The binder, a nanobody, covered a surface of helices, strands and loops on an SgcJ/EcaC family oxidoreductase from Saccharopolyspora, where aromatic and aliphatic side chains lay among polar ones. All structures and outcomes here were computed, and real binding may differ.

Target sequence: MAVESNREAIERVVAEVQRTQRAKDAEGFLALFHPDALWTTAAGKVLIGFDAIAEFTRAVLPGASWDGEVTYEAVHVQFLRPDVAAVKVRQIYNSEGTEGAPTYVLTRESDGRWLVHVGQNTLVAS

Starting nanobody: QVQLVESGGGLVRPGGSLRLSCAASGSVFGEFWMGWYRQAPGKQRELVARITPGGSTDYADSVKGRFTISRDNAKNAVYLQMNSLKPEDTAVYYCNAKVGFISILGYWGQGTQVTVSS

Computed backbone of the complex, before any changes:
């Protein structure tokens, strides 16, 4: 089995974000988060720590709908440290082409998994 | 899980009034942008009115001065007061909720019929 690069692992985390959002899979999405994660929603609500993120996710993700299929693309990965990466993401989430431009910060755990430590969402103004 | 149920539709004469209600379920109602859309036969669904979590409102030009959107966060409810109704207001009215999360998530009700005729 070929050794996965850190870049490939980070891109797979972004792909898993997409999969869990399309599937409305709250627990699969939450499994991507660091216990100390920070999240700012697309509407600017600040969620501090896993429990706050989990409560919000479980309340809103099941049963959600989109006018179209959500798409997430890792457009740039920058290693701030060997085990810390900043990721620029482009997201499209309706048939009208509404876009987001979130920044994620991922940290690598001692077991080699990359987790979402910070999520800062930004809605792209039209 | 968020669910939206509209009520208050019906038949009314031109110049009359109706009040639509939308009951929302779920634990985060105060985070939602709420709105009313309408769809007449053969037409696309159009925005009528929306209200932010903080209570700021926006209206379609065709209803300004006649319709008022409001919300009651304690009751998880949103309302549309429709005054001076015209035949062209005839449509199915849909409650919509949006919430910011990783993107903007949406939810729709099943709709309530409003008919304005003599």
């Amino acid at each position: 089995m070929a050794v996965e690069s850190n870049r490939e692992a980070i891109e797979r985390v972004v792909a898993e974000v997409q999969r869990t959002q399309r599937a409305k899979d709250a627990e699969g999405f939450l499994a991507l988060f660091h216990p100390d994660a920070l999240w700012t929603t697309a509407a600017g609500k600040v969620l501090i720590g896993f429990d706050a993120i989990a409560e919000f996710t479980r309340a809103v993700l099941p049963g959600a709908s989109w006018d179209g299929e959500v798409t997430y693309e890792a457009v740039h990965v920058q290693f701030l440290r060997p085990d810390v990466a900043a990721v620029k993401v482009r997201q499209i989430y309706n048939s009208e082409g509404t876009e987001g431009a979130p920044t994620y910060v991922l940290t690598r755990e001692s077991d080699g998994r990359w987790l979402v430590h910070v999520g800062q969402n930004t809605l792209v103004a039209s | 899980q968020v669910q939206l149920v509209e009520s208050g539709g019906g038949l009314v004469r031109p110049g009359g009034s109706l009040r639509l209600s939308c009951a929302a379920s779920g634990s985060v109602f105060g985070e939602f942008w709420m709105g009313w859309y309408r769809q007449a036969p053969g037409k696309q669904r159009e925005l009528v009115a929306r209200i932010t979590p903080g209570g700021s409102t926006d209206y379609a030009d065709s209803v300004k001065g006649r319709f008022t959107i409001s919300r009651d966060n304690a009751k998880n409810a949103v309302y549309l007061q429709m005054n001076s109704l015209k035949p062209e207001d005839t449509a199915v009215y849909y409650c919509n909720a949006k919430v910011g999360f990783i993107s903007i998530l949406g939810y729709w009700g099943q709709g309530t019929q409003v008919t304005v005729s003599s």

Numbering runs sequentially along each chain, without an antibody scheme. Most contacts came from the binder's CDR3, at positions 99 to 107, with others from CDR1, around positions 27 to 33. All mutations were in the binder, and each mutant was built from the best design so far, initially the starting one.

The first mutant changed V to L at position 28 and Y to M at position 107, and predicted binding declined steeply. V28 had rested against target F56 and A59, while Y107 had hydrogen-bonded to the target's V60 backbone and lain along G63 and A64. Methionine lacks both ring and hydroxyl, a possible cause, though the mutant could not be placed reliably.

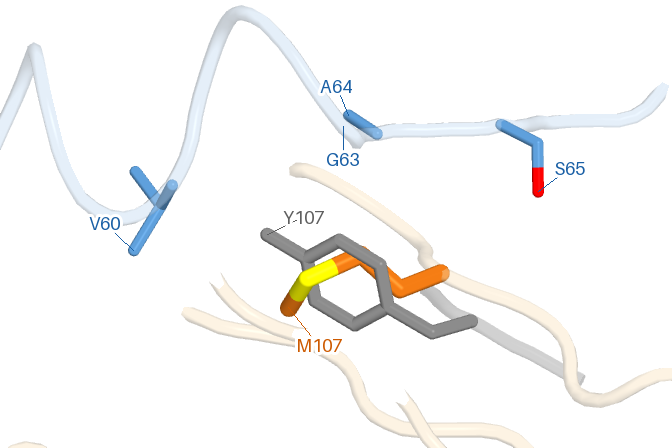
Y to M at position 107 near target V60, G63 and A64, with the old side chain gray, the new one orange and target residues blue. Dashes in these pictures mark polar contacts in a single prediction; the text goes by what most predictions agree on, which may be fewer bonds.

F to I at position 101 with Y to K at position 107 was a large predicted regression from the best design so far. F101 had sat among target F29, F56, T57 and V60, a mostly nonpolar pocket that isoleucine would fill less fully. Lysine also removed the ring at 107, and with the binding geometry uncertain, either could have been responsible.

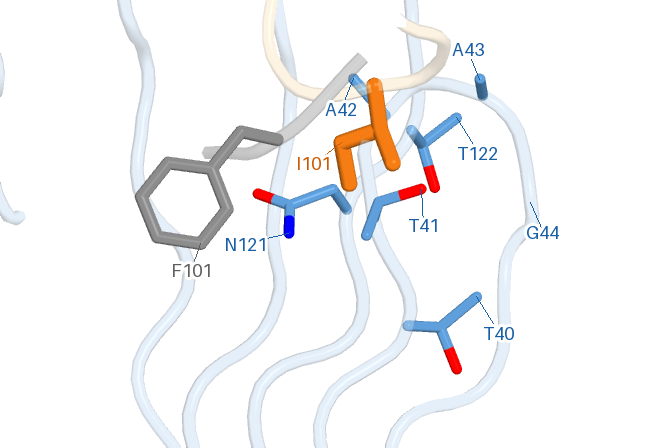
F to I at position 101, laid onto the earlier design's pose, near target T41, A42 and N121.

With S to W at position 27 and F to W at position 101, the binder was predicted to perform far worse. S27 had only grazed target A59, whereas F101 was surrounded by target side chains. Either tryptophan might have been too bulky, but no dependable complex emerged to show which.

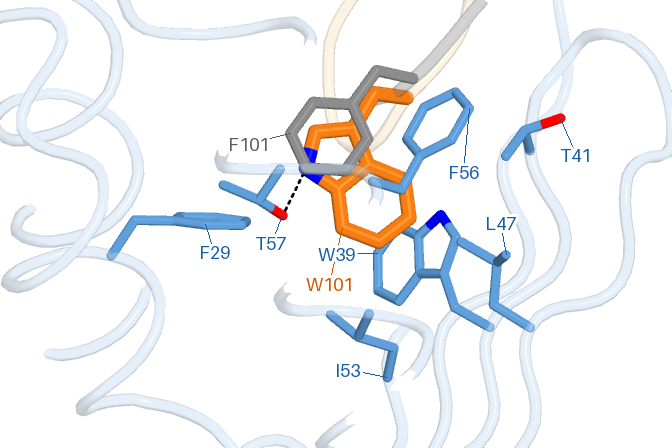
F to W at position 101 near target F29, W39 and F56.

Changing F to V at position 101 and I to Y at position 104 brought a sharp decline in predicted binding and left the placement unresolved. Valine probably underfilled the pocket, while tyrosine needed more room than I104 had occupied against target Y93 and L123.

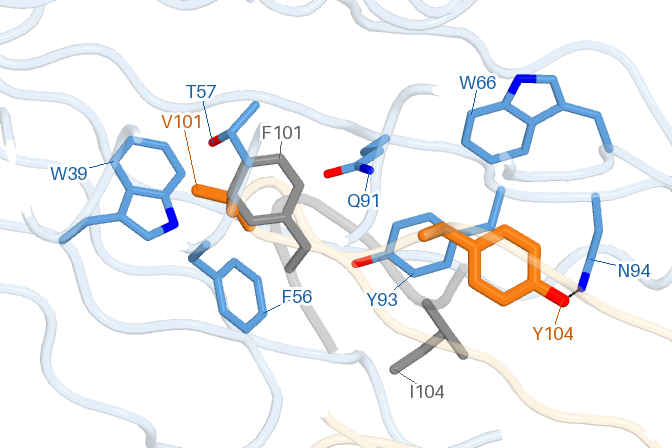
F to V at position 101 and I to Y at position 104 near target W39, F56 and Y93.

G to L at position 100 with S to Y at position 103 was also a major predicted regression. G100 had skimmed target T41, A42, A43 and F56, and S103 had hydrogen-bonded to target W66 beside Y93. Enlarging both may have crowded the loop, although the new arrangement was too uncertain to read.

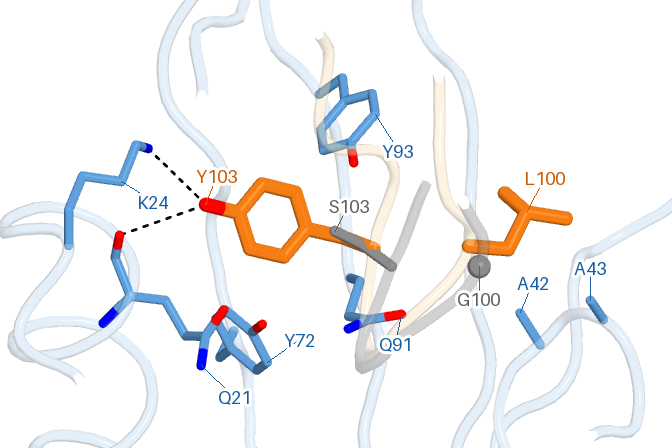
G to L at position 100 and S to Y at position 103 near target A42, A43, Y72 and Y93.

The mutant with I to T at position 102 and G to K at position 106 was predicted to perform better than the best design so far. I102 had made nonpolar contact with target Q21, F29, W39 and Y72. Threonine stayed against the first three and added hydrogen bonds to Q21 and Y72, apparently suiting a partly polar pocket. K106 kept the bonds to target S65 and gained a salt bridge with target D67. Either could explain the gain, and both were carried forward.

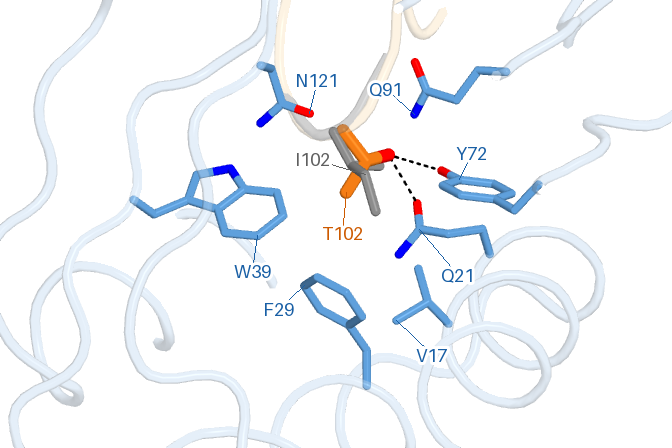
I to T at position 102 near target Q21, F29, W39 and Y72.

F to S at position 32 and I to V at position 104 produced a decline in predicted binding. F32 had touched target V60, but serine found no stable partner, and binder V28, E31 and V99 lost contacts with the same helix. V104 still met target Y93 and L123. This hinted at a supporting role for F32, despite some new contacts at binder positions 102 and 106.

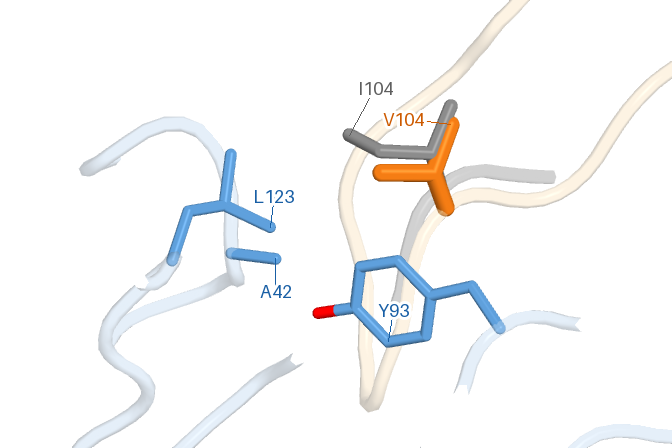
I to V at position 104 near target A42, Y93 and L123.

V to I at position 28 with F to W at position 101 was a predicted regression. I28 added contact with target V60, and W101 reached further, to target T41, L47 and I53. However, the backbone hydrogen bond from 101 to target N121 disappeared, as did binder Q1's contact with target G63. The larger side chains may have shifted the fit, so more contact did not mean a better prediction.

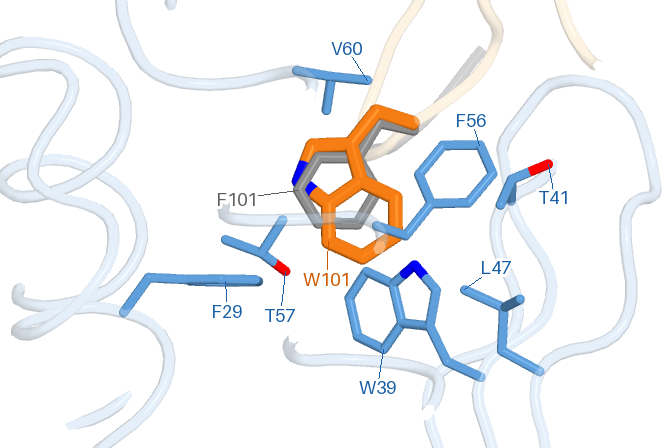
F to W at position 101 near target W39, T41, L47 and F56.

With I to V at position 104 and L to N at position 105, the binder was expected to perform far worse, and it had no credible placement. L105 had nestled among target V60, L61, A64 and W66, where a polar amide would be poorly matched. Since V104 had kept its contacts earlier, asparagine was the likelier cause.

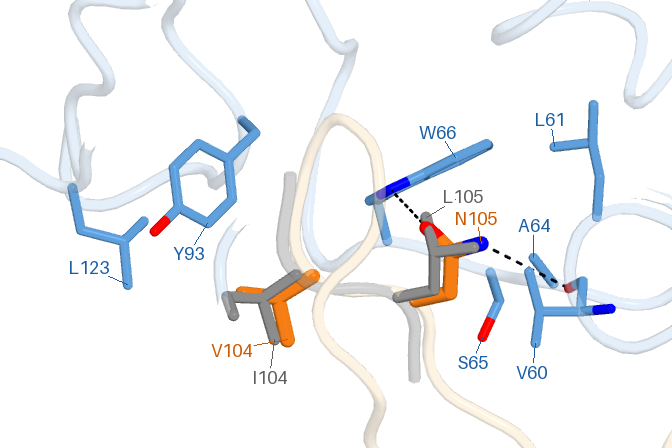
I to V at position 104 and L to N at position 105 near target V60, W66 and Y93.

Changing S to E at position 27 and G to Q at position 100 left predicted binding about the same, and neither was kept. E27 brought a negative charge near target E55, while Q100 settled against target A42 and A43. Binder F101 exchanged backbone bonds to target A42 and N121 for one to W39. Gains and losses may have cancelled, but position 100 evidently had room for a side chain.

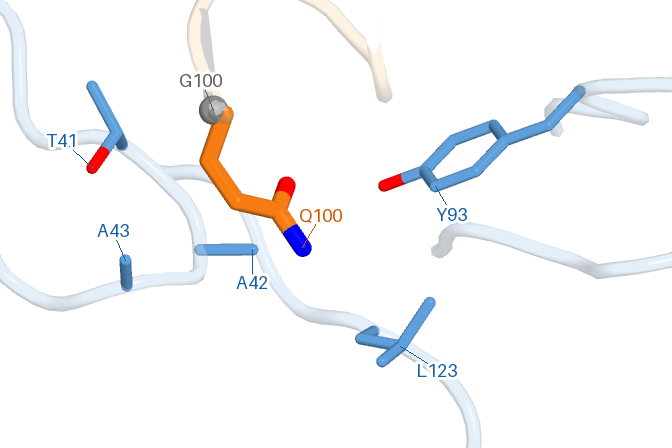
G to Q at position 100 near target T41, A42 and A43.

F to D at position 32 with G to L at position 100 was a predicted step back. L100 lay against target A42 and A43, much as glutamine had, but D32 lost the contact with target V60. Binder V28 and E31 again loosened from the helix, although binder V2 gained a backbone bond to target A59. The repeated pattern suggested that losing F32 was the cost.

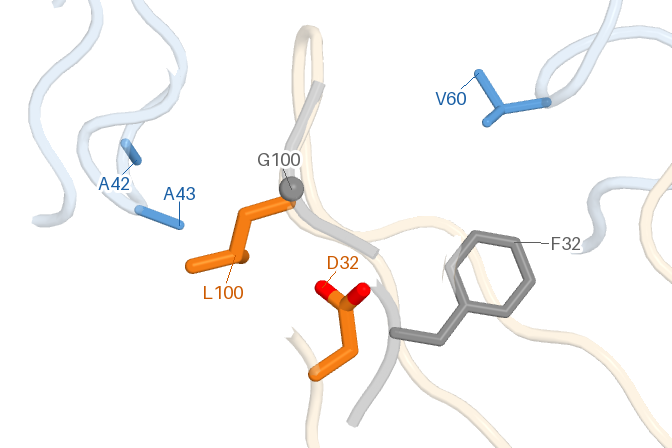
G to L at position 100 and F to D at position 32 near target A42, A43 and V60.

The mutant with S to Q at position 27 and Y to S at position 107 was predicted to perform far worse, with no trustworthy geometry. Position 27 was peripheral and had accepted glutamate, which pointed toward 107. Serine retains a hydroxyl but probably could neither reach the target's V60 backbone nor cover G63 and A64.

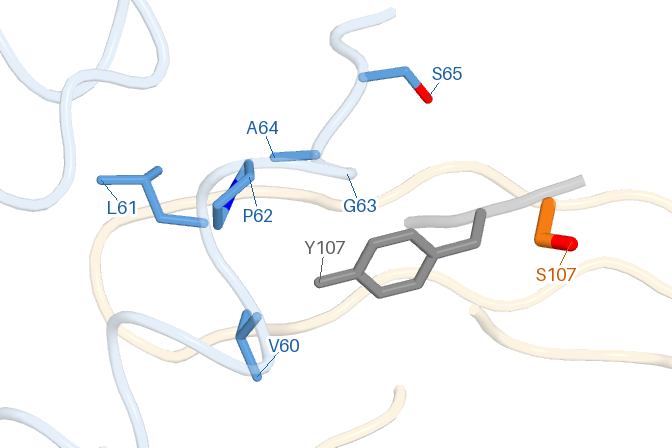
Y to S at position 107 near target V60, G63 and A64.

T to K at position 102 and L to I at position 105 caused a steep decline in predicted binding, and the complex was unresolved. Lysine put a long, charged chain where threonine had bonded to target Q21 and Y72 among aromatic rings. Isoleucine branches nearer the backbone than leucine and may have fitted less well against target V60 and W66.

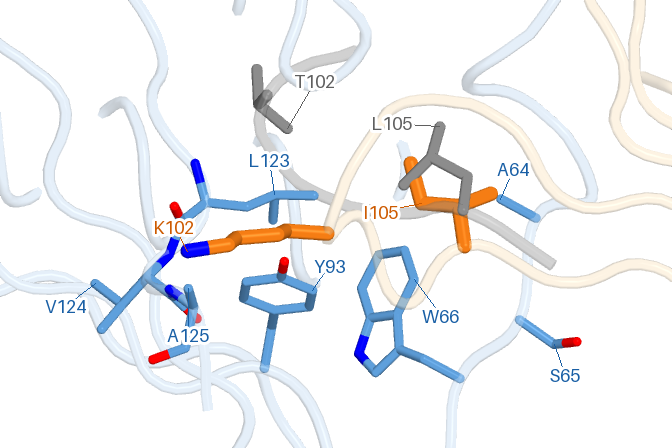
T to K at position 102 and L to I at position 105, laid onto the earlier design's pose, near target W66, Y93 and L123.

G to K at position 100 with F to V at position 101 was a large predicted regression, without a reliable placement. Position 100 had accommodated glutamine and leucine, so suspicion fell on losing the ring beside target F29, W39 and F56, though lysine's charge could have contributed.

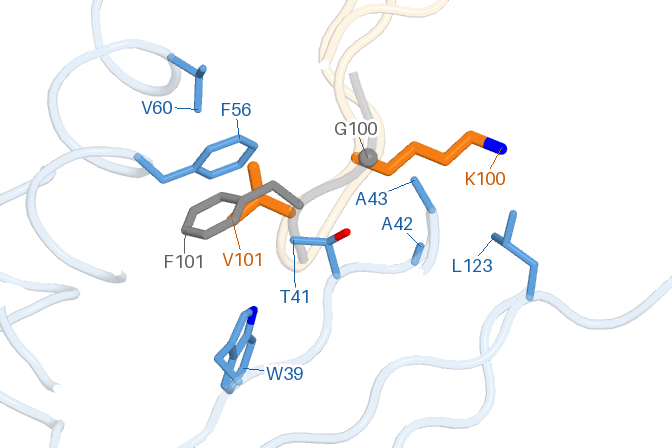
G to K at position 100 and F to V at position 101 near target W39, A42 and F56.

With E to Y at position 31 and F to S at position 101, the binder was expected to perform far worse and could not be positioned with any certainty. Tyrosine could not reproduce E31's salt bridge with target K45, and serine would leave the pocket around F101 largely empty. Both losses were plausible causes.

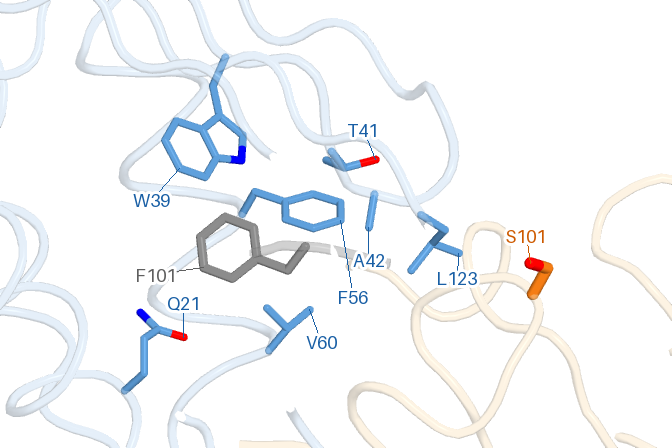
F to S at position 101, laid onto the earlier design's pose, near target W39, F56 and V60.

Changing G to T at position 100 and K to Y at position 106 brought a large improvement in predicted binding. Where glycine had made only glancing contact, T100 rested on target A42 and A43 and hydrogen-bonded to T41 and the A43 backbone, bonds that glutamine and leucine had not made. Y106 gave up the salt bridge but kept the bonds to target S65, lay against W66 and D67, and hydrogen-bonded to N94. Binder F101 traded its backbone bond to target A42 for one to W39. The mutations' shares could not be separated, and both were carried forward.

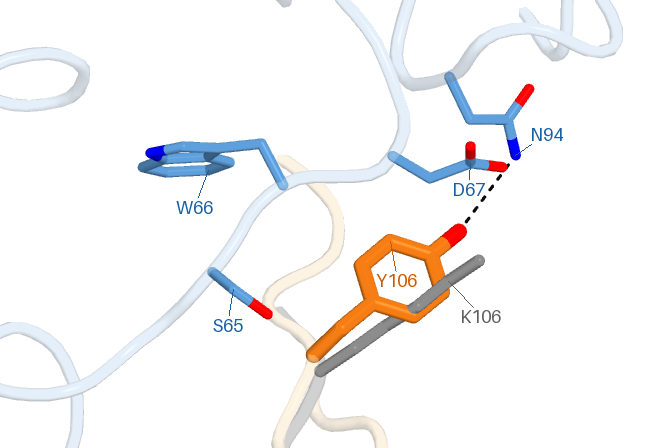
K to Y at position 106 near target S65, W66, D67 and N94.

T to I at position 102 with S to Y at position 103 was a severe predicted regression from the best design so far, leaving the geometry in doubt. Isoleucine removed the hydroxyl that bonded to target Q21 and Y72, and tyrosine replaced a serine now also bonded to Y72. Because the starting design had accommodated I102, crowding at 103 seemed the likelier cause, consistent with the earlier Y103 mutant.

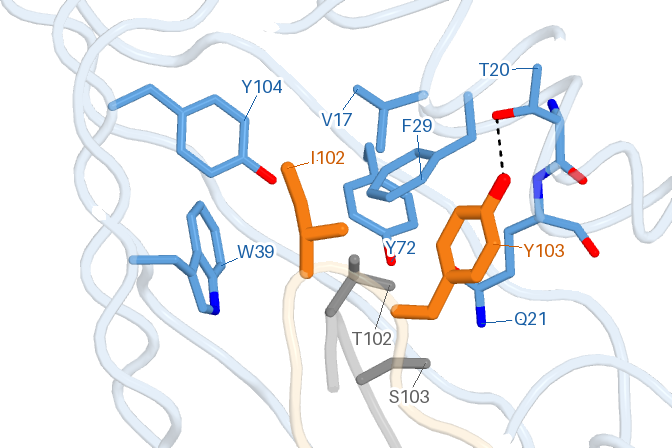
T to I at position 102 and S to Y at position 103 near target Q21, W39 and Y72.

The best design overall carried G to T at position 100, I to T at position 102 and G to Y at position 106. It had a confidently modelled interface and was predicted to bind far better than the start.

Final nanobody: QVQLVESGGGLVRPGGSLRLSCAASGSVFGEFWMGWYRQAPGKQRELVARITPGGSTDYADSVKGRFTISRDNAKNAVYLQMNSLKPEDTAVYYCNAKVTFTSILYYWGQGTQVTVSS

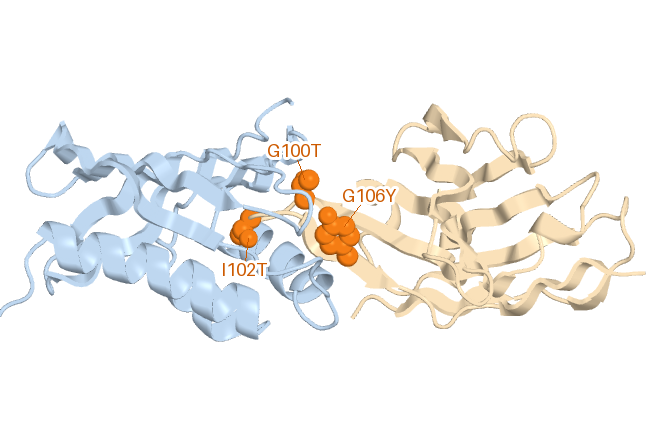
The whole final complex, with the target pale blue, the binder pale orange and the side chains that differ from the start as orange spheres.

On this target, the predictions favored a CDR3 combining nonpolar anchors with short hydrogen-bonding side chains, although every mutation was tested as part of a pair. The favored anchors were binder F101 among target F29, W39, F56 and V60, binder L105 against target V60 and W66, and binder Y107 along target G63 and A64. Every mutant that replaced one of them fared worse, as did those that replaced binder I104 beside target Y93.

Around those anchors, the predictions favored threonine at 100 for target T41 and A43, threonine at 102 for target Q21 and Y72, a small serine at 103, and tyrosine at 106 for target W66, D67 and N94. In CDR1, they supported keeping V28 and F32 by the target's helix and E31 opposite target K45. They argued against any change of size at 101, bulk at 103, lysine at 102, and polar replacements at 32 or 105.